# Minibinder edits against glycine cleavage system H protein

The target is a bacterial glycine cleavage system H protein.

Target sequence: MAYPDDRKYTKDHEWVRISGDMAEVGITDFAQQQLGDVVYMELPDVGATLTAGQSFGSIESVKAVSELFAPVSGEVVEVNAPLKDHPEAVNKSPHDAWMLKVRISNPGDAAGLLDSAQYQGLLG

Starting binder sequence: SERERVIRFLERVARERRIRAEKYLRRLRESRFDWYIDGDRLRVRIDGEIILQLRLSPEELEELR

Backbone model:
């Protein structure tokens, strides 16, 4: 329910919604709850190469800062500029607040990701 | 002290990566905190809540412990 079935999740609390060779990336409702009020994010530029498991940016709240980790390898084809200008949207609608659109370079990366049920089990 | 060593380590790494961490580091200086490593992720907590999370290089992992 809170964690849609149309995407996969990481144990670092990112989600990735895959359609063909394209992926949207964001953070989960759990992550935004743990962070608190989000005030800033640093995201890569269009054209950047992501490597699965590596940092792609950072997110800051009133109380915490965390690096963001790529769920899949690929090339950044779009960055959500409106989200960077209004980062509180991450708190309001975390599963609609996509940060990046990525063209996937390694389709096998998705195999190691968690489905909604597995992710919810991780949260306990 | 170990506390000061960890804070200086975090300050340097955040600066090198241009992560805006000063207010969180200030909180660490003013509070009891703990930290742990999960794989290559460093997590720093105040009262059980993660305040800072970084991915460390092999060299940084060795430096810290």
């Amino acid at each position: 329910m809170a964690y849609p079935d149309d995407r996969k999740y990481t144990k670092d609390h990112e989600w990735v919604r895959i359609s063909g060779d394209m992926a949207e990336v964001g953070i989960t409702d759990f992550a935004q709850q743990q962070l608190g009020d989000v005030v800033y994010m640093e995201l890569p530029d269009v054209g950047a190469t992501l490597t699965a498991g590596q940092s792609f940016g950072s997110i800051e709240s009133v109380k915490a800062v965390s690096e963001l980790f790529a769920p899949v390898s690929g090339e950044v084809v779009e960055v959500n500029a409106p989200l960077k200008d209004h980062p509180e949207a991450v708190n309001k609608s975390p599963h609609d607040a996509w940060m990046l659109k990525v063209r996937i370079s390694n389709p096998g990366d998705a195999a190691g990701l968690l489905d909604s049920a597995q992710y919810q089990g991780l949260l306990g | 002290s170990e506390r000061e060593r960890v804070i200086r380590f975090l300050e340097r790494v955040a600066r090198e990566r241009r992560i805006r961490a000063e207010k969180y580091l200030r909180r660490l200086r003013e509070s009891r905190f703990d930290w742990y490593i999960d794989g290559d992720r460093l997590r720093v907590r105040i009262d059980g809540e993660i305040i800072l999370q970084l991915r460390l290089s092999p060299e940084e992992l060795e430096e810290l412990r």

Every structure and effect on binding described here is computed, not measured.

## Leucine 52 to isoleucine

If leucine 52 is changed to isoleucine in the binder, predicted binding goes up. Both side chains rest against target Val65 from the binder's third strand, so the contacts do not explain the gain. Isoleucine's branching near the backbone generally suits strands, which may help. This mutant becomes the working design.

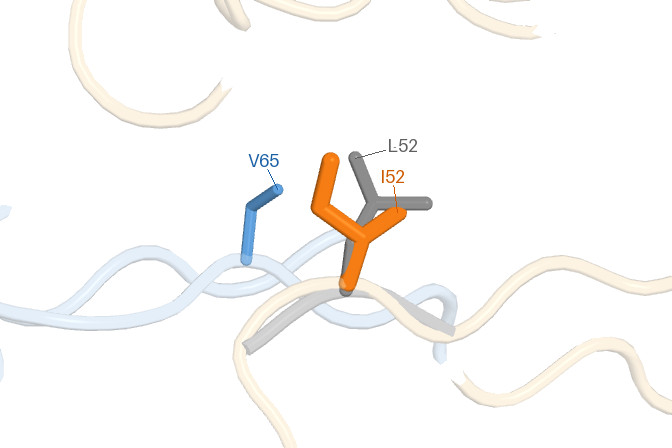
Leucine 52 to isoleucine beside target Val65, with the old side chain gray, the new one orange and target residues blue. Each close-up shows one of several predicted models, with close polar atoms joined by dashes; the text follows the consensus of the predictions, so the two can differ.

## Arginine 17 to glutamine and leucine 54 to lysine

Applied together, arginine 17 to glutamine and leucine 54 to lysine are predicted to be highly detrimental. In the working design, Arg17 on the first helix forms a salt bridge with target Glu67, and Leu54 on the third strand lies against the same residue. The mutant has no reliably modelled placement, and neither edit can be blamed alone.

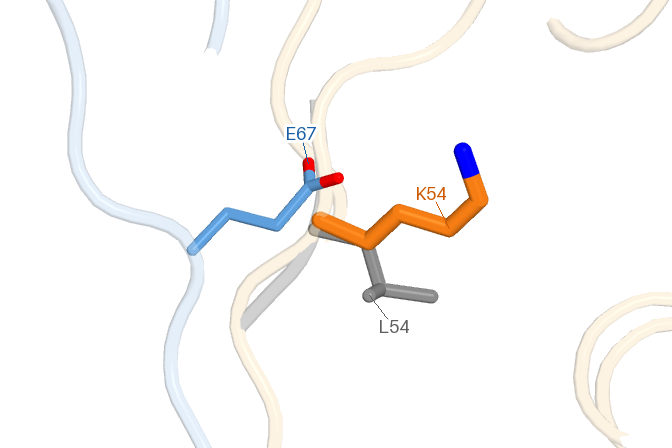
Leucine 54 to lysine, with target Glu67.

## Glutamate 49 to histidine

For predicted binding, glutamate 49 to histidine is harmful. Binder Glu49, on the third strand, forms a salt bridge with target Lys63. Histidine only grazes that lysine, and the missing negative charge probably accounts for the loss.

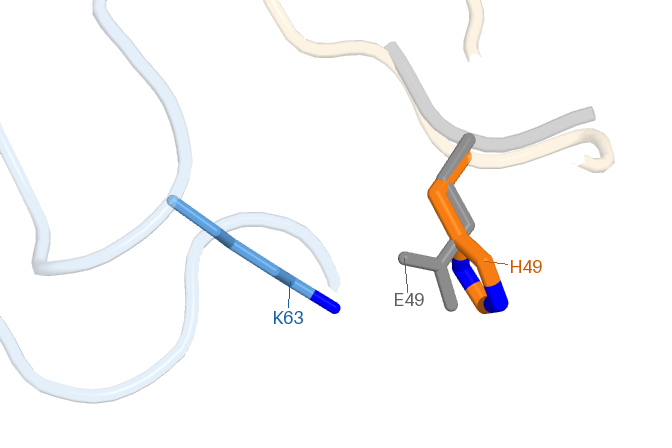
Glutamate 49 to histidine, with target Lys63.

## Arginine 17 to tyrosine and isoleucine 19 to valine

With arginine 17 changed to tyrosine and isoleucine 19 to valine, expected binding falls sharply. Binder Arg17 and the loop residue Ile19 both meet target Glu67 before the edits, and no dependable complex emerges afterward. Both mutants that remove the charge at position 17 fare badly, which suggests the salt bridge matters, although each carries a second edit.

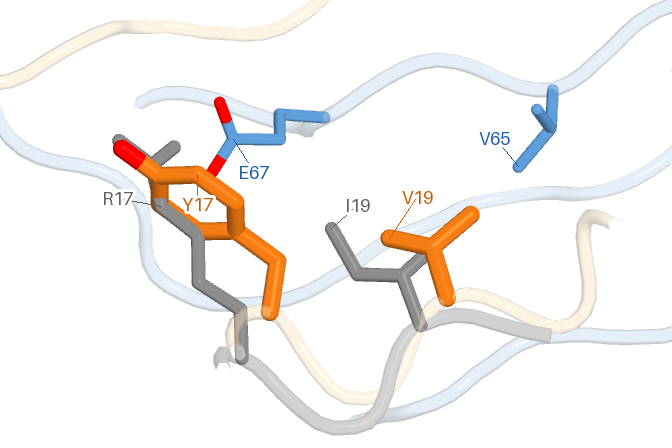
Arginine 17 to tyrosine and isoleucine 19 to valine, with target Val65 and Glu67.

## Isoleucine 51 to phenylalanine

Isoleucine 51 to phenylalanine is predicted to be very damaging. Binder Ile51 sits against target Ala64 and makes a backbone hydrogen bond with Val65, helping pair the third strand with the target's strand. The mutant's position on the target is uncertain. A large ring may not fit where the backbones come so close.

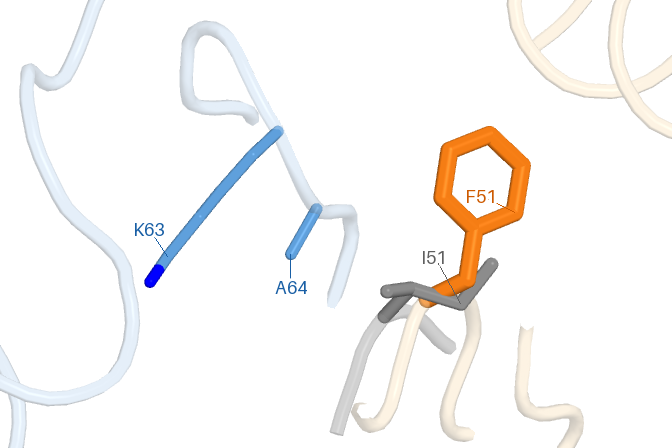
Isoleucine 51 to phenylalanine, with target Lys63 and Ala64.

## Tyrosine 24 to glutamate

For modelled binding, tyrosine 24 to glutamate is inconsequential. Tyr24, on the binder's second helix, hydrogen bonds to the backbone of target Ser61 and Ala64 and covers Lys63, Ala64 and Val65. Glutamate still touches Ala64 and Val65, but loses the hydrogen bonds and brings a like charge near target Glu60.

Other contacts shift, perhaps compensating. Binder Lys23 gains a salt bridge with Glu60 and a hydrogen bond to the Ser61 backbone, and binder Ile19 reaches target Ser58, while binder Arg20, Arg43 and Arg55 each lose a contact. The working design keeps tyrosine.

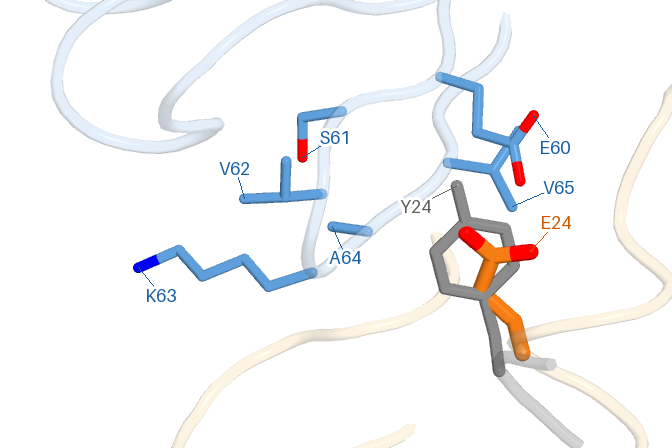
Tyrosine 24 to glutamate, with target residues Glu60 through Val65.

## Isoleucine 50 to leucine and leucine 54 to phenylalanine

If isoleucine 50 becomes leucine and leucine 54 becomes phenylalanine, predicted binding rises. Both lie on the binder's third strand. Position 50 brushes target Ala64 before and both Lys63 and Ala64 after, while position 54 stays against target Glu67. These small differences do not explain the gain or assign it to one edit. Both edits enter the working design.

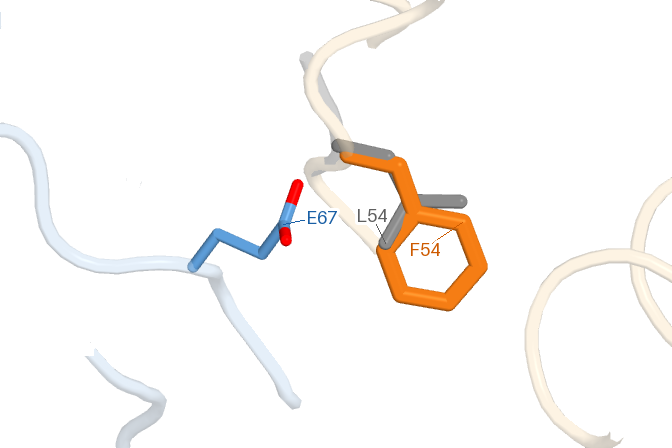
Leucine 54 to phenylalanine, with target Glu67.

## Tyrosine 24 to tryptophan

Applied to this binder, tyrosine 24 to tryptophan is predicted to be strongly detrimental. Tryptophan extends tyrosine's contact with target Lys63, Ala64 and Val65 to Glu60 and Val62, but loses the hydrogen bond to the Ser61 backbone. Since the smaller glutamate is tolerated without making that bond itself, bulk is a plausible cause. A wider contact need not be a better fit.

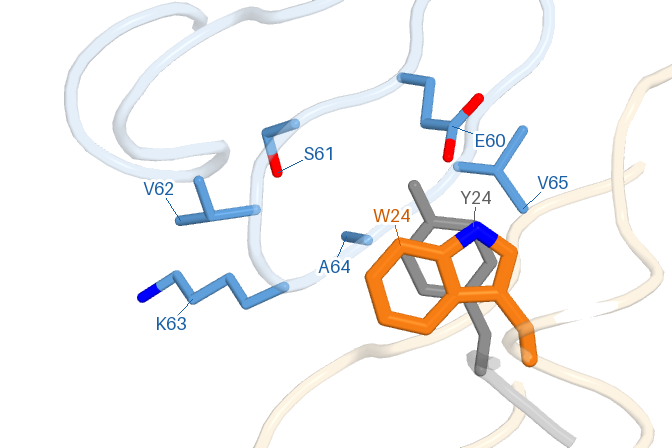
Tyrosine 24 to tryptophan, with target residues Glu60 through Val65.

## Arginine 27 to lysine

For expected binding, arginine 27 to lysine makes little difference. Arg27, on the binder's second helix, hydrogen bonds to the backbone of target Lys63, whereas lysine only skims Val62 and Lys63. That bond appears dispensable, though the working design retains arginine.

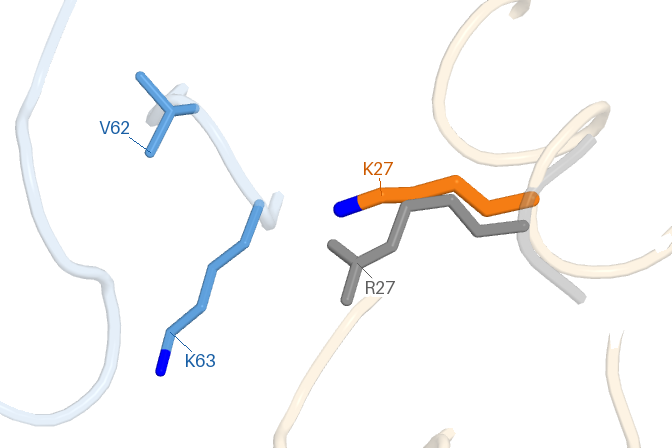
Arginine 27 to lysine, with target Val62 and Lys63.

## Phenylalanine 54 to isoleucine

If phenylalanine 54 is changed to isoleucine, computed binding stays flat. Either binder side chain leans on target Glu67, presumably along its nonpolar stem, so an aromatic ring seems unnecessary. Phenylalanine stays.

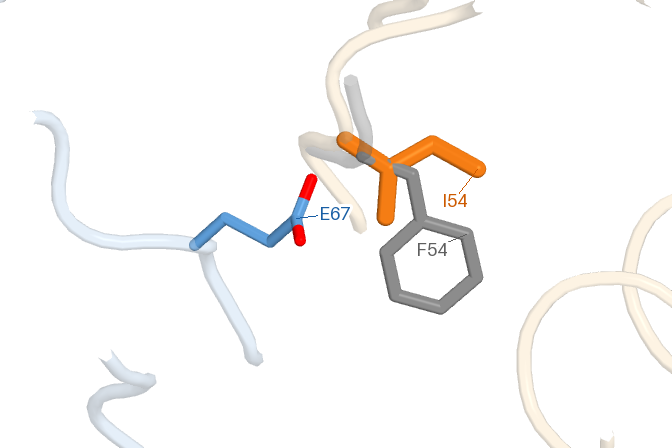
Phenylalanine 54 to isoleucine, with target Glu67.

## Arginine 20 to glycine

Arginine 20 to glycine is predicted to be detrimental. From a binder loop, Arg20 lies against target Tyr40 and Glu60 and forms a salt bridge with the latter. Glycine retains only a faint touch on Glu60. The lost charge and surface probably both matter, and glycine may also loosen the loop.

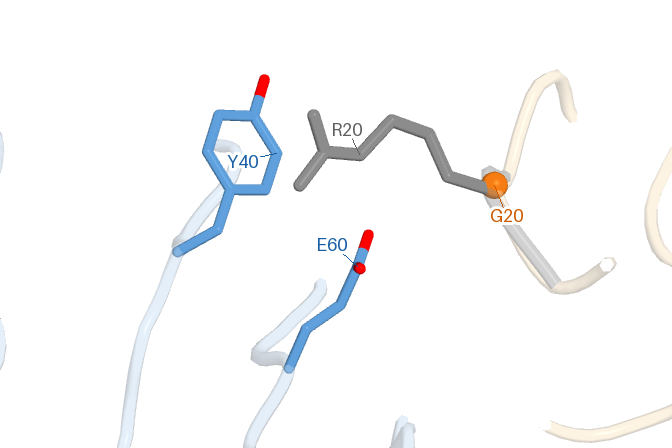
Arginine 20 to glycine, with target Tyr40 and Glu60.

## Glutamate 49 to lysine

For modelled binding, glutamate 49 to lysine is harmful. The salt bridge with target Lys63 gives way to a marginal contact between two positive side chains. Histidine also fares worse here, so the lost pairing may be explanation enough without repulsion.

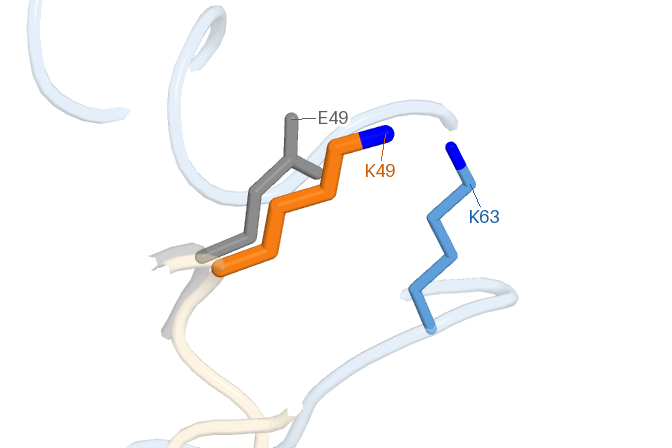
Glutamate 49 to lysine, with target Lys63.

## Arginine 43 to glutamine

If arginine 43 becomes glutamine, predicted binding holds about level. Arg43, on the binder's second strand, forms a salt bridge with target Asp12 but also sits near the positive target Lys11. Glutamine makes no lasting contact, so attraction and repulsion may disappear together. The edit is not carried forward.

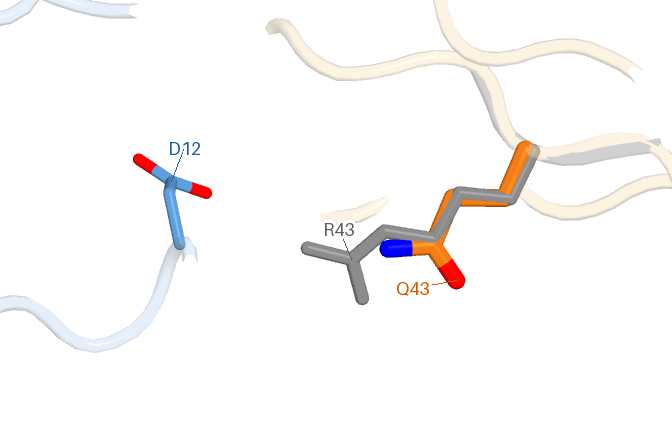
Arginine 43 to glutamine, with target Asp12.

## Glutamate 49 to leucine

Applied to this binder, glutamate 49 to leucine is predicted to weaken binding. Leucine gives up the salt bridge with target Lys63 and finds no consistent contact in its place. Histidine, lysine and leucine all fall short, which points to a need for negative charge.

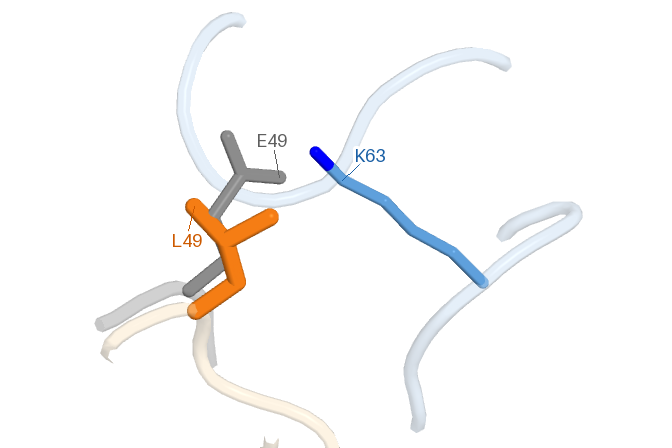
Glutamate 49 to leucine, with target Lys63.

## Aspartate 38 to threonine and arginine 41 to tyrosine

For computed binding, aspartate 38 to threonine with arginine 41 to tyrosine is very harmful. Asp38, on the binder's first strand, just reaches target Lys11, and threonine loses that contact. Arg41, on the second strand, forms a salt bridge with target Asp12, hydrogen bonds to the Gly53 backbone and rests on Phe69.

Tyrosine still meets Phe69 and hydrogen bonds to Asp12, but the salt bridge and Gly53 bond disappear, as does binder Arg55's hydrogen bond to target Gln54. Position 41 looks the likelier cause, though neither edit is tested alone.

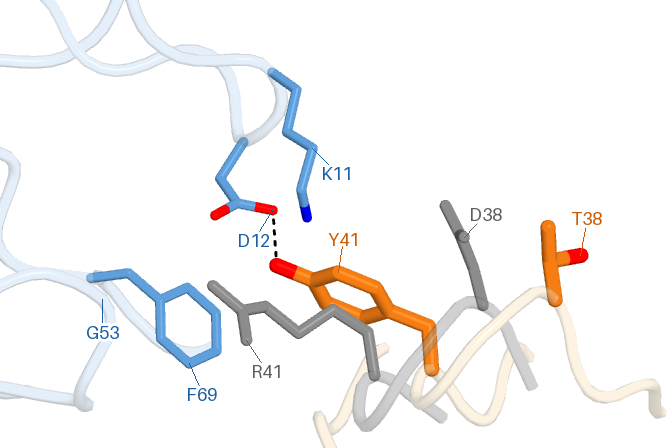
Aspartate 38 to threonine and arginine 41 to tyrosine, with target Lys11, Asp12, Gly53 and Phe69.

## Arginine 17 to lysine

If arginine 17 is changed to lysine, expected binding goes up. Lysine preserves the salt bridge with target Glu67 and also nestles against that residue. The same charge with a closer fit is a likely reason for the gain. This mutant becomes the working design.

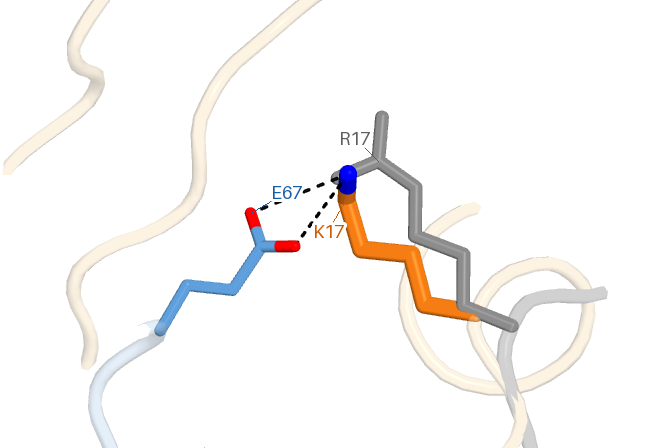
Arginine 17 to lysine, with target Glu67.

## Isoleucine 51 to valine

Isoleucine 51 to valine is predicted to be neutral. The backbone hydrogen bond with target Val65 survives, and binder Arg27 gains side-chain contact with target Lys63. Unlike phenylalanine, a compact branched residue appears to leave the strand pairing undisturbed. Isoleucine stays.

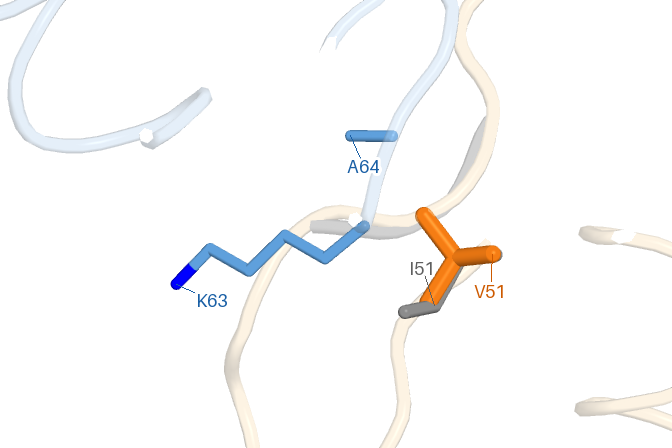
Isoleucine 51 to valine, with target Lys63 and Ala64.

## The overall best design

The best design combines arginine 17 to lysine, isoleucine 50 to leucine, leucine 52 to isoleucine and leucine 54 to phenylalanine. Its interface is confidently modelled, and its predicted binding is far better than the starting binder's.

Final binder sequence: SERERVIRFLERVAREKRIRAEKYLRRLRESRFDWYIDGDRLRVRIDGELIIQFRLSPEELEELR

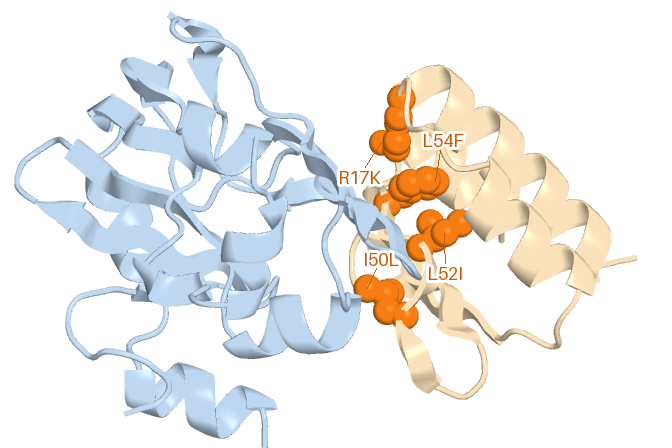
The whole final complex, with the target pale blue, the binder pale orange and side chains that differ from the start as orange spheres.

## What this target wants from a binder

The predictions favor a binder strand paired with the target's strand around Val65 to Glu67. Binder Ile51, Gln53 and Arg55 supply the backbone hydrogen bonds, and the last two, neither of them varied, also contact target Phe69. Along this strand, the models prefer isoleucine or valine at 51, isoleucine at 52, and leucine at 50 combined with phenylalanine or isoleucine at 54.

Around the strand, they favor complementary charges: binder Lys17 for target Glu67, Arg20 for Glu60 and Tyr40, Glu49 for Lys63, and probably Arg41 for Asp12. Binder positions 27 and 43 tolerate lysine and glutamine respectively, and position 24 accepts tyrosine or glutamate.

The predictions argue against phenylalanine at 51, tryptophan at 24, glycine at 20 and removing the negative charge at 49. Losing the positive charge at 17 or 41 also looks risky, though that evidence comes only from paired edits.